# Changing an antibody Fv against a phage baseplate protein

The target, a phage baseplate protein from Spartinivicinus ruber, or possibly one domain of it: MTMQGVDRTTGKTLSGLTQLKSRLQQVLSTPIGARIKRRAFGSRVPDLLGRNVSPEAALKAQVYTLEALINPANGVLDFQCQVCRVTVNSDHTGFAIYLQGLWQDQLITLEFAL

The starting heavy and light variable domains: VH: EVQLVESGGGLVQPGGSLRLSCAASGFTVSSSQMHWVRQAPGKGLEWVGWIRPSGGKTDYADSVKGRFTISADTSKNTAYLQMNSLRAEDTAVYYCARLGMYFDYWGQGTLVTVSS VL: DIQMTQSPSSLSASVGDRVTITCRASQDIGKVLAWYQQKPGKAPKLLIYSADKLQSGVPSRFSGSGSGTDFTLTISSLQPEDFATYYCQQMLLAPFTFGQGTKVEIK

Predicted starting complex, target first:
Amino acid sequence: MTMQGVDRTTGKTLSGLTQLKSRLQQVLSTPIGARIKRRAFGSRVPDLLGRNVSPEAALKAQVYTLEALINPANGVLDFQCQVCRVTVNSDHTGFAIYLQGLWQDQLITLEFAL
Amino acid sequence: EVQLVESGGGLVQPGGSLRLSCAASGFTVSSSQMHWVRQAPGKGLEWVGWIRPSGGKTDYADSVKGRFTISADTSKNTAYLQMNSLRAEDTAVYYCARLGMYFDYWGQGTLVTVSS
Amino acid sequence: DIQMTQSPSSLSASVGDRVTITCRASQDIGKVLAWYQQKPGKAPKLLIYSADKLQSGVPSRFSGSGSGTDFTLTISSLQPEDFATYYCQQMLLAPFTFGQGTKVEIK
Repeated sequence: MTMQGVDRTTGKTLSGLTQLKSRLQQVLSTPIGARIKRRAFGSRVPDLLGRNVSPEAALKAQVYTLEALINPANGVLDFQCQVCRVTVNSDHTGFAIYLQGLWQDQLITLEFAL
Repeated sequence: EVQLVESGGGLVQPGGSLRLSCAASGFTVSSSQMHWVRQAPGKGLEWVGWIRPSGGKTDYADSVKGRFTISADTSKNTAYLQMNSLRAEDTAVYYCARLGMYFDYWGQGTLVTVSS
Repeated sequence: DIQMTQSPSSLSASVGDRVTITCRASQDIGKVLAWYQQKPGKAPKLLIYSADKLQSGVPSRFSGSGSGTDFTLTISSLQPEDFATYYCQQMLLAPFTFGQGTKVEIK
């Protein structure tokens, strides 16, 4: 049995995951229509942000997150979401977004704060 | 109410086979991720593998790959762990768990003893 | 694979003590980490998810912290029912590996 630190495959996957997370962060935090040259890019999640957001808004954010994940304009169809959960963050100003699914045939978890 | 009940554990000889069952209620196995985790007596937890029956995806820890197979029967709302070519080091309590955000629902476990 | 290393392997503490258990990941896992409590003969119970979020029904004396590779579970005032083994687990990338566990004994 090999007791090496990071094997090359794991290191390569983690590097790609960082890039995927960056892409998804941009999608989820960008209002649709905000990019002049890519008006279909983004999500409706920012429409729900504000002071004292509610658990009801978190359910809507969950729907809007899933909507954004299937939008081809966002360039994130390489991630096949299987679990999407959204909760209100601790200061009630935004959301904690939990995504789990398949990326390059590997099961991964991504977490975002908006 | 989500519940998971493992069964099928017992005593088996090295080289033998055993099939474990994980009967689920309170949710649908076909649209869920079902995971197996084992714990050797007096030892820590070891993730074994998973299935998502929708789409037929499975994966396994290296320690069991090629010997264990996870499957599901959606009509019975049950996941299975088929264990072949069993070794003494496979002796453990086997838990099934459903993945929500993290493993928040576990069964009670079923003991598998691999011994001559 | 991402290895998870816990420290200490065991500890003894008195009721009312502040207890700290650490977990180190071999790779940056962000905050994608859970803590579990396991009592003898029972299945593990989720305590902390996403490194620092308390699972419903878990007493507020439990807390988690950390990001990246270094994580901590704290019990602010140890109670007799906290005698158990505690495990961390990374959930960033399968296989979803566990730490080796920390046994907490009340003395």

The site combines target strands, including Y98, Q100 and L107 to E111, with a helical patch around L14. The heavy chain meets the strands, while the third light loop hydrogen-bonds to the target backbone at L107 and T109.

Numbering is sequential along each chain. Binder positions are marked heavy or light, and all other residues belong to the target. Every structure and binding outcome here is computed, with nothing measured. The starting design is the first lead.

## Variant 1: light A to V at position 94

Light A94 forms a backbone hydrogen bond with target L107. What does a branched side chain do here?

Result: The prediction is essentially unchanged, and the lead stays. Valine keeps the bond and adds side-chain contact with L107, to no evident benefit.

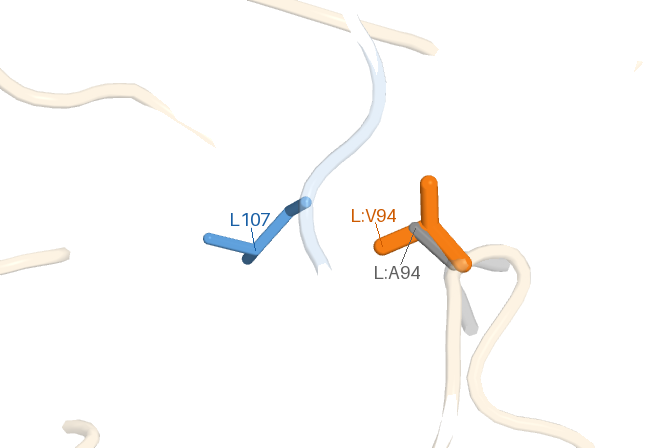
Light A to V at position 94 beside target L107, with the old side chain gray, the new one orange and target residues blue. In every panel, a dashed line is a polar contact in that particular model; a bond that most other predictions lack is treated as absent in the text.

## Variant 2: heavy Q to D at position 33 and K to I at position 57; light L to F at position 93

Heavy Q33 hydrogen-bonds to target Q82 and Q100 and touches L107. Heavy K57 meets L102 and the D105 backbone, and light L93 lies against T13 and Q106. How does replacing all three fare?

Result: A predicted loss. Both new heavy residues only graze the target, while light F93 touches T13 and L17. The missing hydrogen bonds may be responsible, though no change is tested alone.

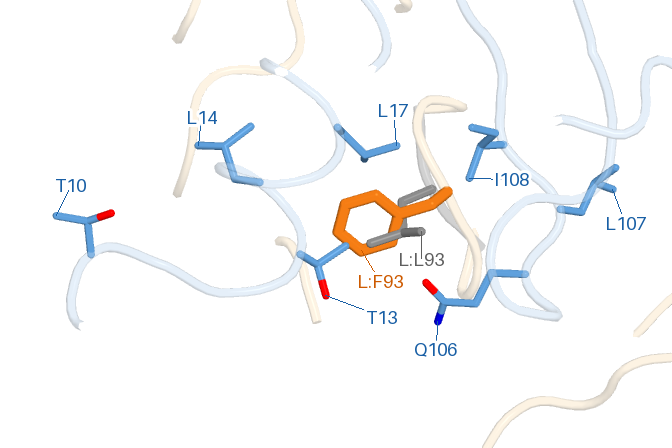
Light L to F at position 93, near target T13, L17 and Q106.

## Variant 3: light K to R at position 31

Light K31 only brushes target E111. Does a different positive group matter?

Result: Predicted binding holds level, and the lead stays. Arginine makes equally little contact with E111.

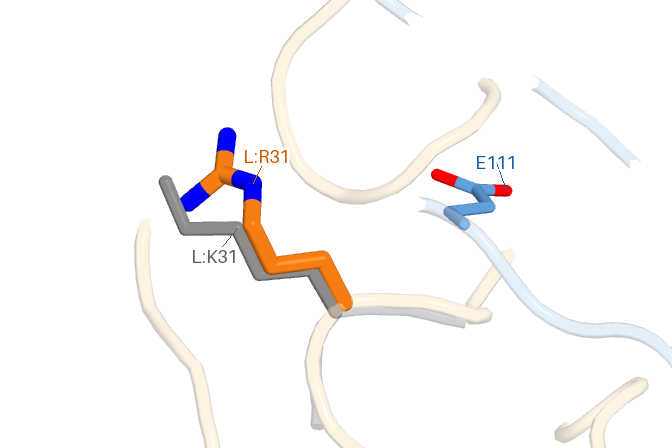
Light K to R at position 31, with target E111.

## Variant 4: light L to M at position 92

Light L92 rests against target L14 and L17 and pairs with the T109 backbone. What follows from an unbranched hydrophobic side chain?

Result: A predicted gain makes this the current lead. Methionine keeps the backbone bond but loses steady contact with both leucines, so the contacts do not explain the improvement.

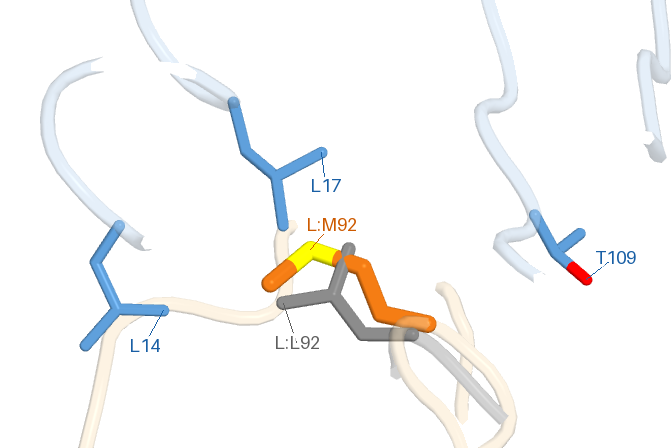
Light L to M at position 92, with target L14, L17 and T109.

## Variant 5: heavy M to Y at position 101

Heavy M101 lies against target R85 and Y98, and its backbone bonds to Y98. How does an aromatic ring compare?

Result: The model gives a loss. Tyrosine keeps the same contacts, leaving the cause unclear. A flexible side chain may fit this surface better than a rigid ring.

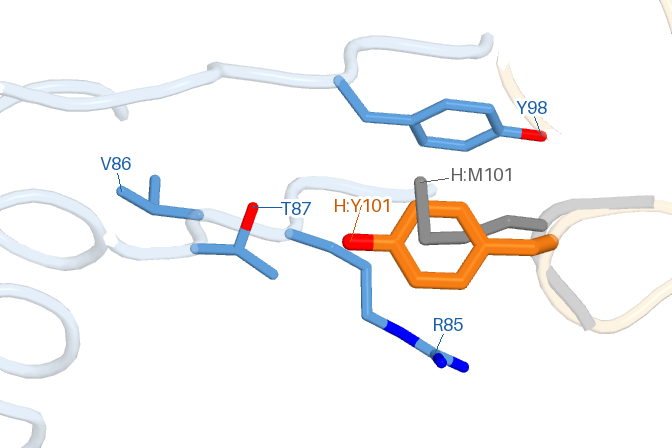
Heavy M to Y at position 101, near target R85 and Y98.

## Variant 6: heavy R to F at position 52 and Y to R at position 102; light G to N at position 30 and F to W at position 96

Heavy R52 touches target Q82, and heavy Y102 hydrogen-bonds to E111. Light G30 skims K21, and light F96 sits against L107. What do these changes do together?

Result: A large predicted loss. The new rings keep their partners, but light N30 makes no lasting contact and heavy R102 has no bond to E111. Heavy Q33 loses its bond to Q100, and heavy R98 comes close to the similarly charged target R85. Lost bonds and repulsion could both contribute.

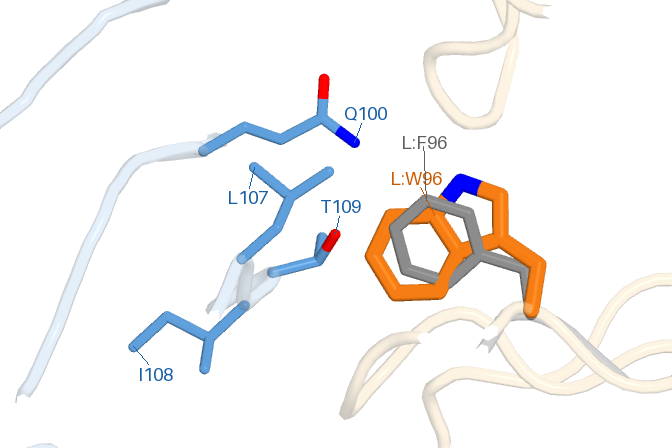
Light F to W at position 96, near target Q100 and L107.

## Variant 7: heavy M to Q at position 101 and Y to T at position 102; light L to W at position 93

Heavy M101 contacts target R85 and Y98, heavy Y102 bonds to E111, and light L93 touches T13, L17 and Q106. How do two polar residues and a large ring fare?

Result: Predicted binding falls sharply. Light W93 reaches L17, W103 and I108 and hydrogen-bonds to Q106, but heavy Q101 loses R85 and heavy T102 leaves the interface. The weaker hold on the strands may outweigh what tryptophan adds.

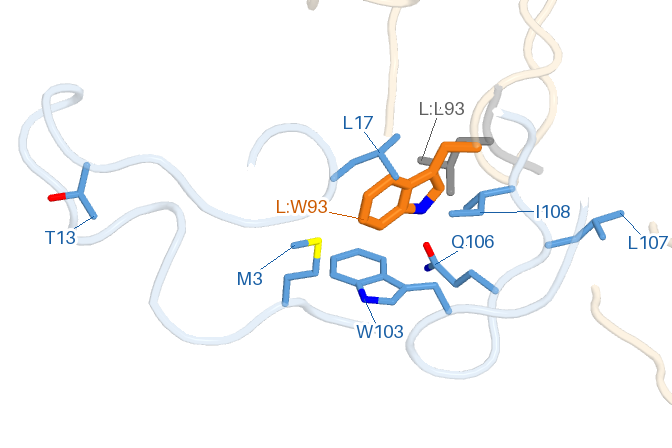
Light L to W at position 93, among target L17, W103, Q106 and I108.

## Variant 8: heavy R to Q at position 52 and K to Y at position 57; light Q to W at position 27 and V to H at position 32

Heavy R52 meets target Q82, and heavy K57 meets L102. Light Q27 touches L14, and light V32 touches T109 and E111. What is their combined effect?

Result: The predicted loss is large. All four keep their partners, and heavy Q52 and light H32 add hydrogen bonds to Q82 and the E111 backbone. Heavy Y102 loses its bond to E111, perhaps because histidine crowds that spot, but the contacts explain little of the drop.

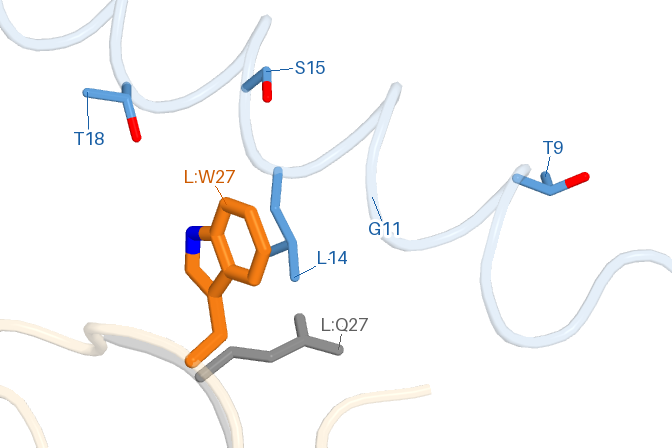
Light Q to W at position 27, near target L14.

## Variant 9: heavy R to K at position 52

Heavy R52 leans on target Q82. What happens with lysine?

Result: No clear predicted difference, so the lead stays. Lysine also touches Q82, suggesting that either long, positive side chain serves.

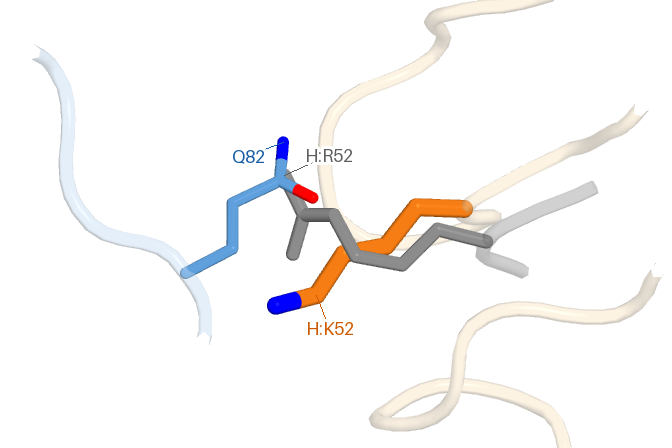
Heavy R to K at position 52, with target Q82.

## Variant 10: light Q to H at position 27, V to P at position 32 and A to T at position 94

Light Q27 contacts target L14, light V32 contacts T109 and E111, and light A94 pairs with the L107 backbone. How does this trio compare?

Result: The trio brings a predicted gain and becomes the current lead. Light H27 and P32 keep the old contacts, while light T94 adds packing on L107 and a bond from its backbone to Q106. Heavy K57 regains its bond to the D105 backbone. Proline may steady its loop, but no single change can be credited.

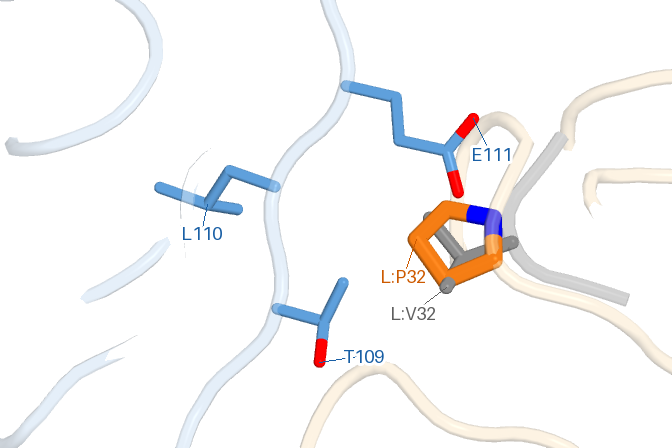
Light V to P at position 32, with target T109, L110 and E111.

## Variant 11: heavy D to Y at position 59 and Y to F at position 102; light H to G at position 27 and F to L at position 96

Heavy D59 grazes target D105, while heavy Y102 touches Y98 and bonds to E111. Light H27 rests on L14, and light F96 on L107. What happens when all four change?

Result: The prediction shows a loss. Without a hydroxyl, heavy F102 cannot bond to E111. Light L96 loses L107, and light G27 and heavy Y59 make only faint contact. The thinner interface probably accounts for the decline.

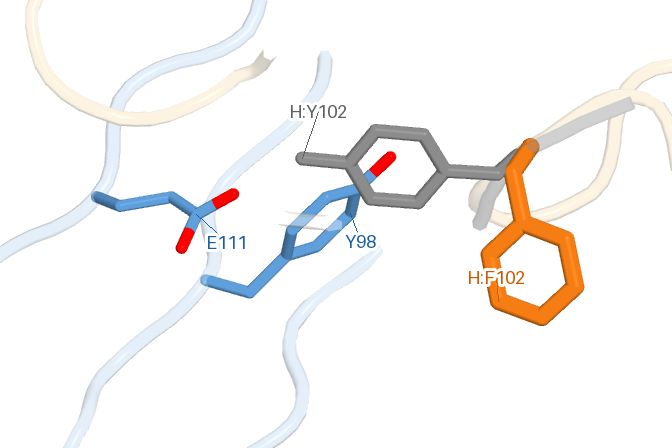
Heavy Y to F at position 102, with target Y98 and E111.

## Variant 12: heavy W to V at position 50; light M to P at position 92 and F to W at position 96

Heavy W50 covers target L102 and L107, and light F96 also touches L107. Light M92 meets L17 and the T109 backbone. How does this redistribution of bulk fare?

Result: A steep predicted loss. Heavy V50 no longer reaches the target, and heavy Q33, R52 and K57 lose packing too. Light P92 keeps the backbone bond but loses L17, while light W96 adds Q100. Uncovering the two target leucines on the heavy side is a plausible cause.

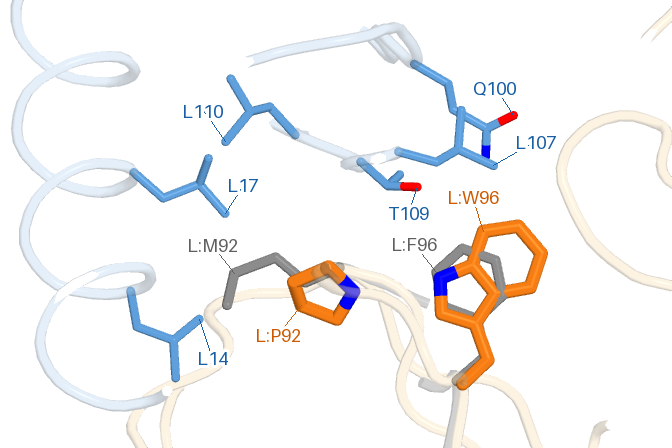
Light M to P at position 92 and F to W at position 96, near target L17, Q100, L107 and T109.

## Variant 13: heavy K to I at position 57; light G to D at position 30, S to H at position 50 and L to N at position 93

Heavy K57 meets target L102 and the D105 backbone. Light G30 skims K21, light S50 bonds to E111, and light L93 touches T13 and Q106. What does this set do?

Result: Predicted binding suffers a large loss. Light D30 forms a salt bridge with K21, light H50 touches Y98, and light N93 bonds to Q106. However, the bonds to D105 and E111 go, as do those from heavy Q33 to Q100 and heavy M101 to Y98. The new contacts apparently cannot compensate.

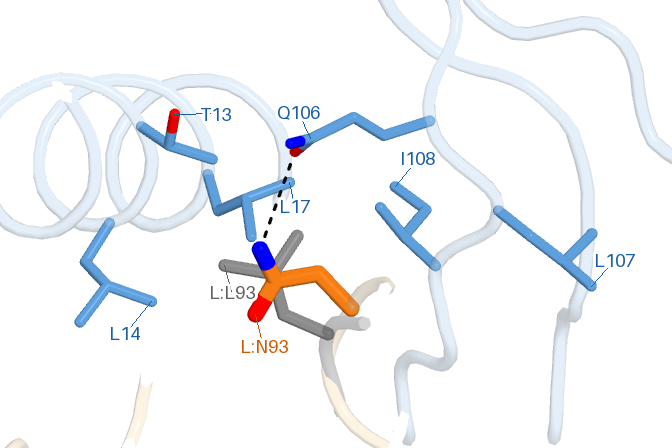
Light L to N at position 93, near target T13, L17 and Q106.

## Variant 14: heavy D to Y at position 59 and M to K at position 101; light P to F at position 32 and M to R at position 91

Heavy D59 brushes target D105, and heavy M101 lies on R85 and Y98. Light P32 touches T109 and E111, and the light M91 backbone bonds to T109. How do two rings and two positive charges fare?

Result: A large loss is predicted. Heavy Y59 reaches Q106, light F32 adds L110, and light R91 bonds to Y98 and T109. Yet heavy K101 keeps little contact, possibly repelled by target R85, and heavy Y102 loses both Y98 and E111.

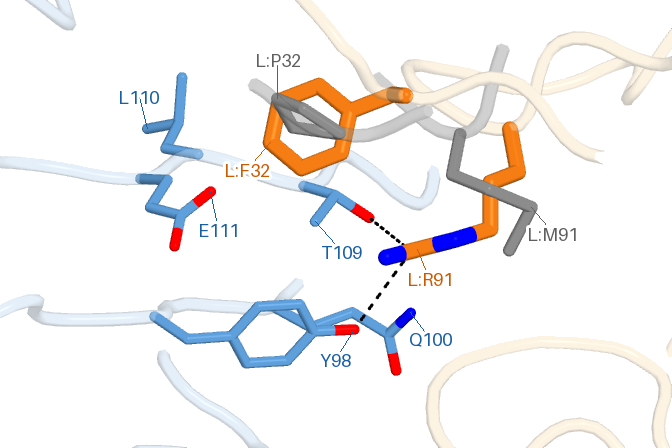
Light P to F at position 32 and M to R at position 91, near target Y98, T109 and E111.

## Variant 15: heavy R to K at position 52

Heavy R52 still touches target Q82. How does lysine behave in the current lead?

Result: The prediction is again level, and the lead stays. Contact with Q82 persists, and nothing else shifts.

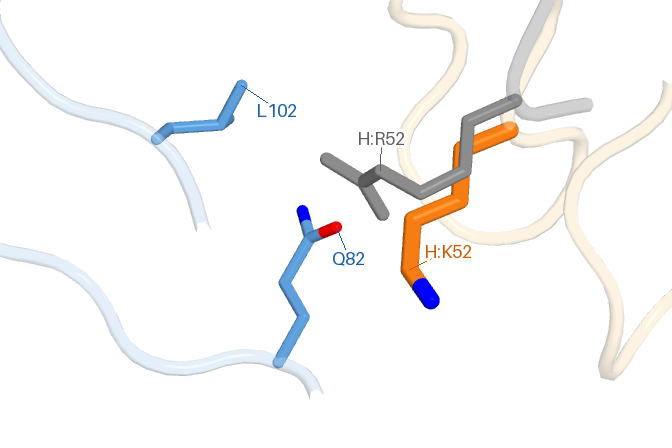
Heavy R to K at position 52, with target Q82 and L102.

## Variant 16: heavy L to G at position 99 and Y to Q at position 102; light K to Y at position 53 and M to R at position 92

Heavy L99 touches target Q100, and heavy Y102 engages Y98 and E111. Light K53 has no lasting contact, while light M92 meets L17 and the T109 backbone. What comes of this combination?

Result: A predicted gain, and all four changes enter the current lead. Light R92 keeps L17 and forms a salt bridge with E111, despite lying near positive K21. Light Y53 bonds to T87 and rests against Y98. Heavy G99 and Q102 make little or no contact, but the heavy G100 backbone bonds to Q100 and heavy M101 spreads onto V83 and C84. The light chain seems to take over the partners of heavy Y102, while glycine may let the heavy loop settle.

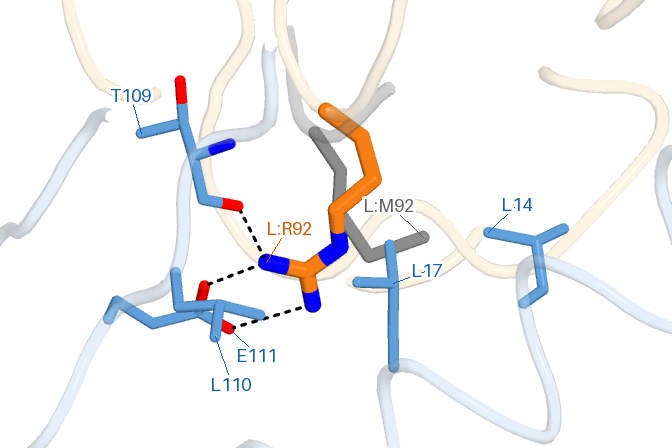
Light M to R at position 92, near target L17, T109 and E111.

## Variant 17: light R to I at position 92

Light R92 touches target L17, bonds to the T109 backbone and pairs with E111. How does a branched hydrophobic residue compare?

Result: A predicted loss, so arginine stays. Isoleucine contacts L14 and L17 and keeps the backbone pairing, but the salt bridge and the side-chain bond to T109 vanish. These polar contacts appear to matter more than extra leucine packing.

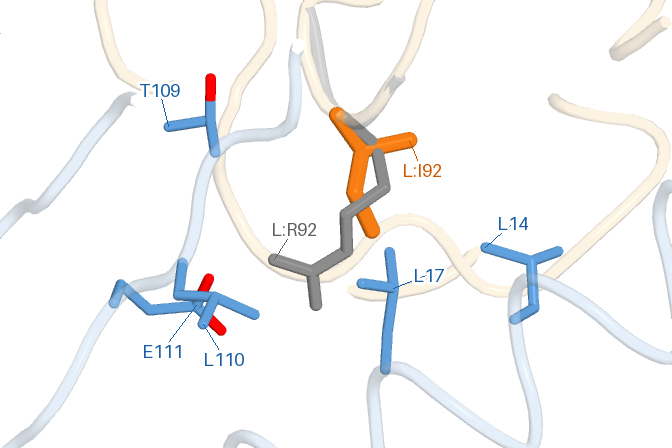
Light R to I at position 92, with target L14, L17, T109 and E111.

## The final design

Variant 16, which includes the changes from variant 10, is the overall best. It shows a large predicted gain over the start, with a confidently modelled interface.

Its sequences: VH: EVQLVESGGGLVQPGGSLRLSCAASGFTVSSSQMHWVRQAPGKGLEWVGWIRPSGGKTDYADSVKGRFTISADTSKNTAYLQMNSLRAEDTAVYYCARGGMQFDYWGQGTLVTVSS VL: DIQMTQSPSSLSASVGDRVTITCRASHDIGKPLAWYQQKPGKAPKLLIYSADYLQSGVPSRFSGSGSGTDFTLTISSLQPEDFATYYCQQMRLTPFTFGQGTKVEIK

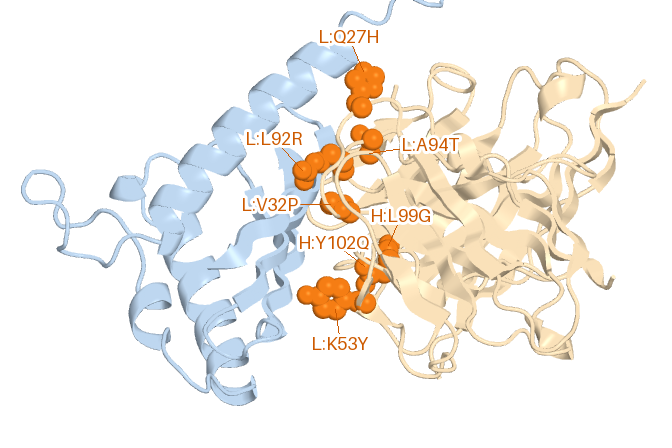
The final complex, with the target pale blue, the binder pale orange and side chains that differ from the start as orange spheres.

## What this target wants from a binder

The predictions favor a third light loop whose backbone, at light positions 91, 92 and 94, bonds to target L107 and T109. At light 92 they favor arginine, long enough to touch L17 and charged to pair with E111. Heavy 101 suits a flexible, hydrophobic methionine across the strands around R85 and Y98, where tyrosine alone gives a predicted loss.

Evidence from grouped changes is less certain. It favors aromatic heavy W50 and light F96 over target L107, and hydrogen bonds from heavy Q33 to Q82 and Q100 and from heavy K57 to the D105 backbone. It also supports compact residues at light 32 and 94, glycine at heavy 99 and tyrosine at light 53. Heavy 52 and light 31 accept either lysine or arginine in the designs tested.

The predictions argue against shrinking the aromatic cover on L107, adding positive charge beside R85, or removing a partner of E111 without supplying another.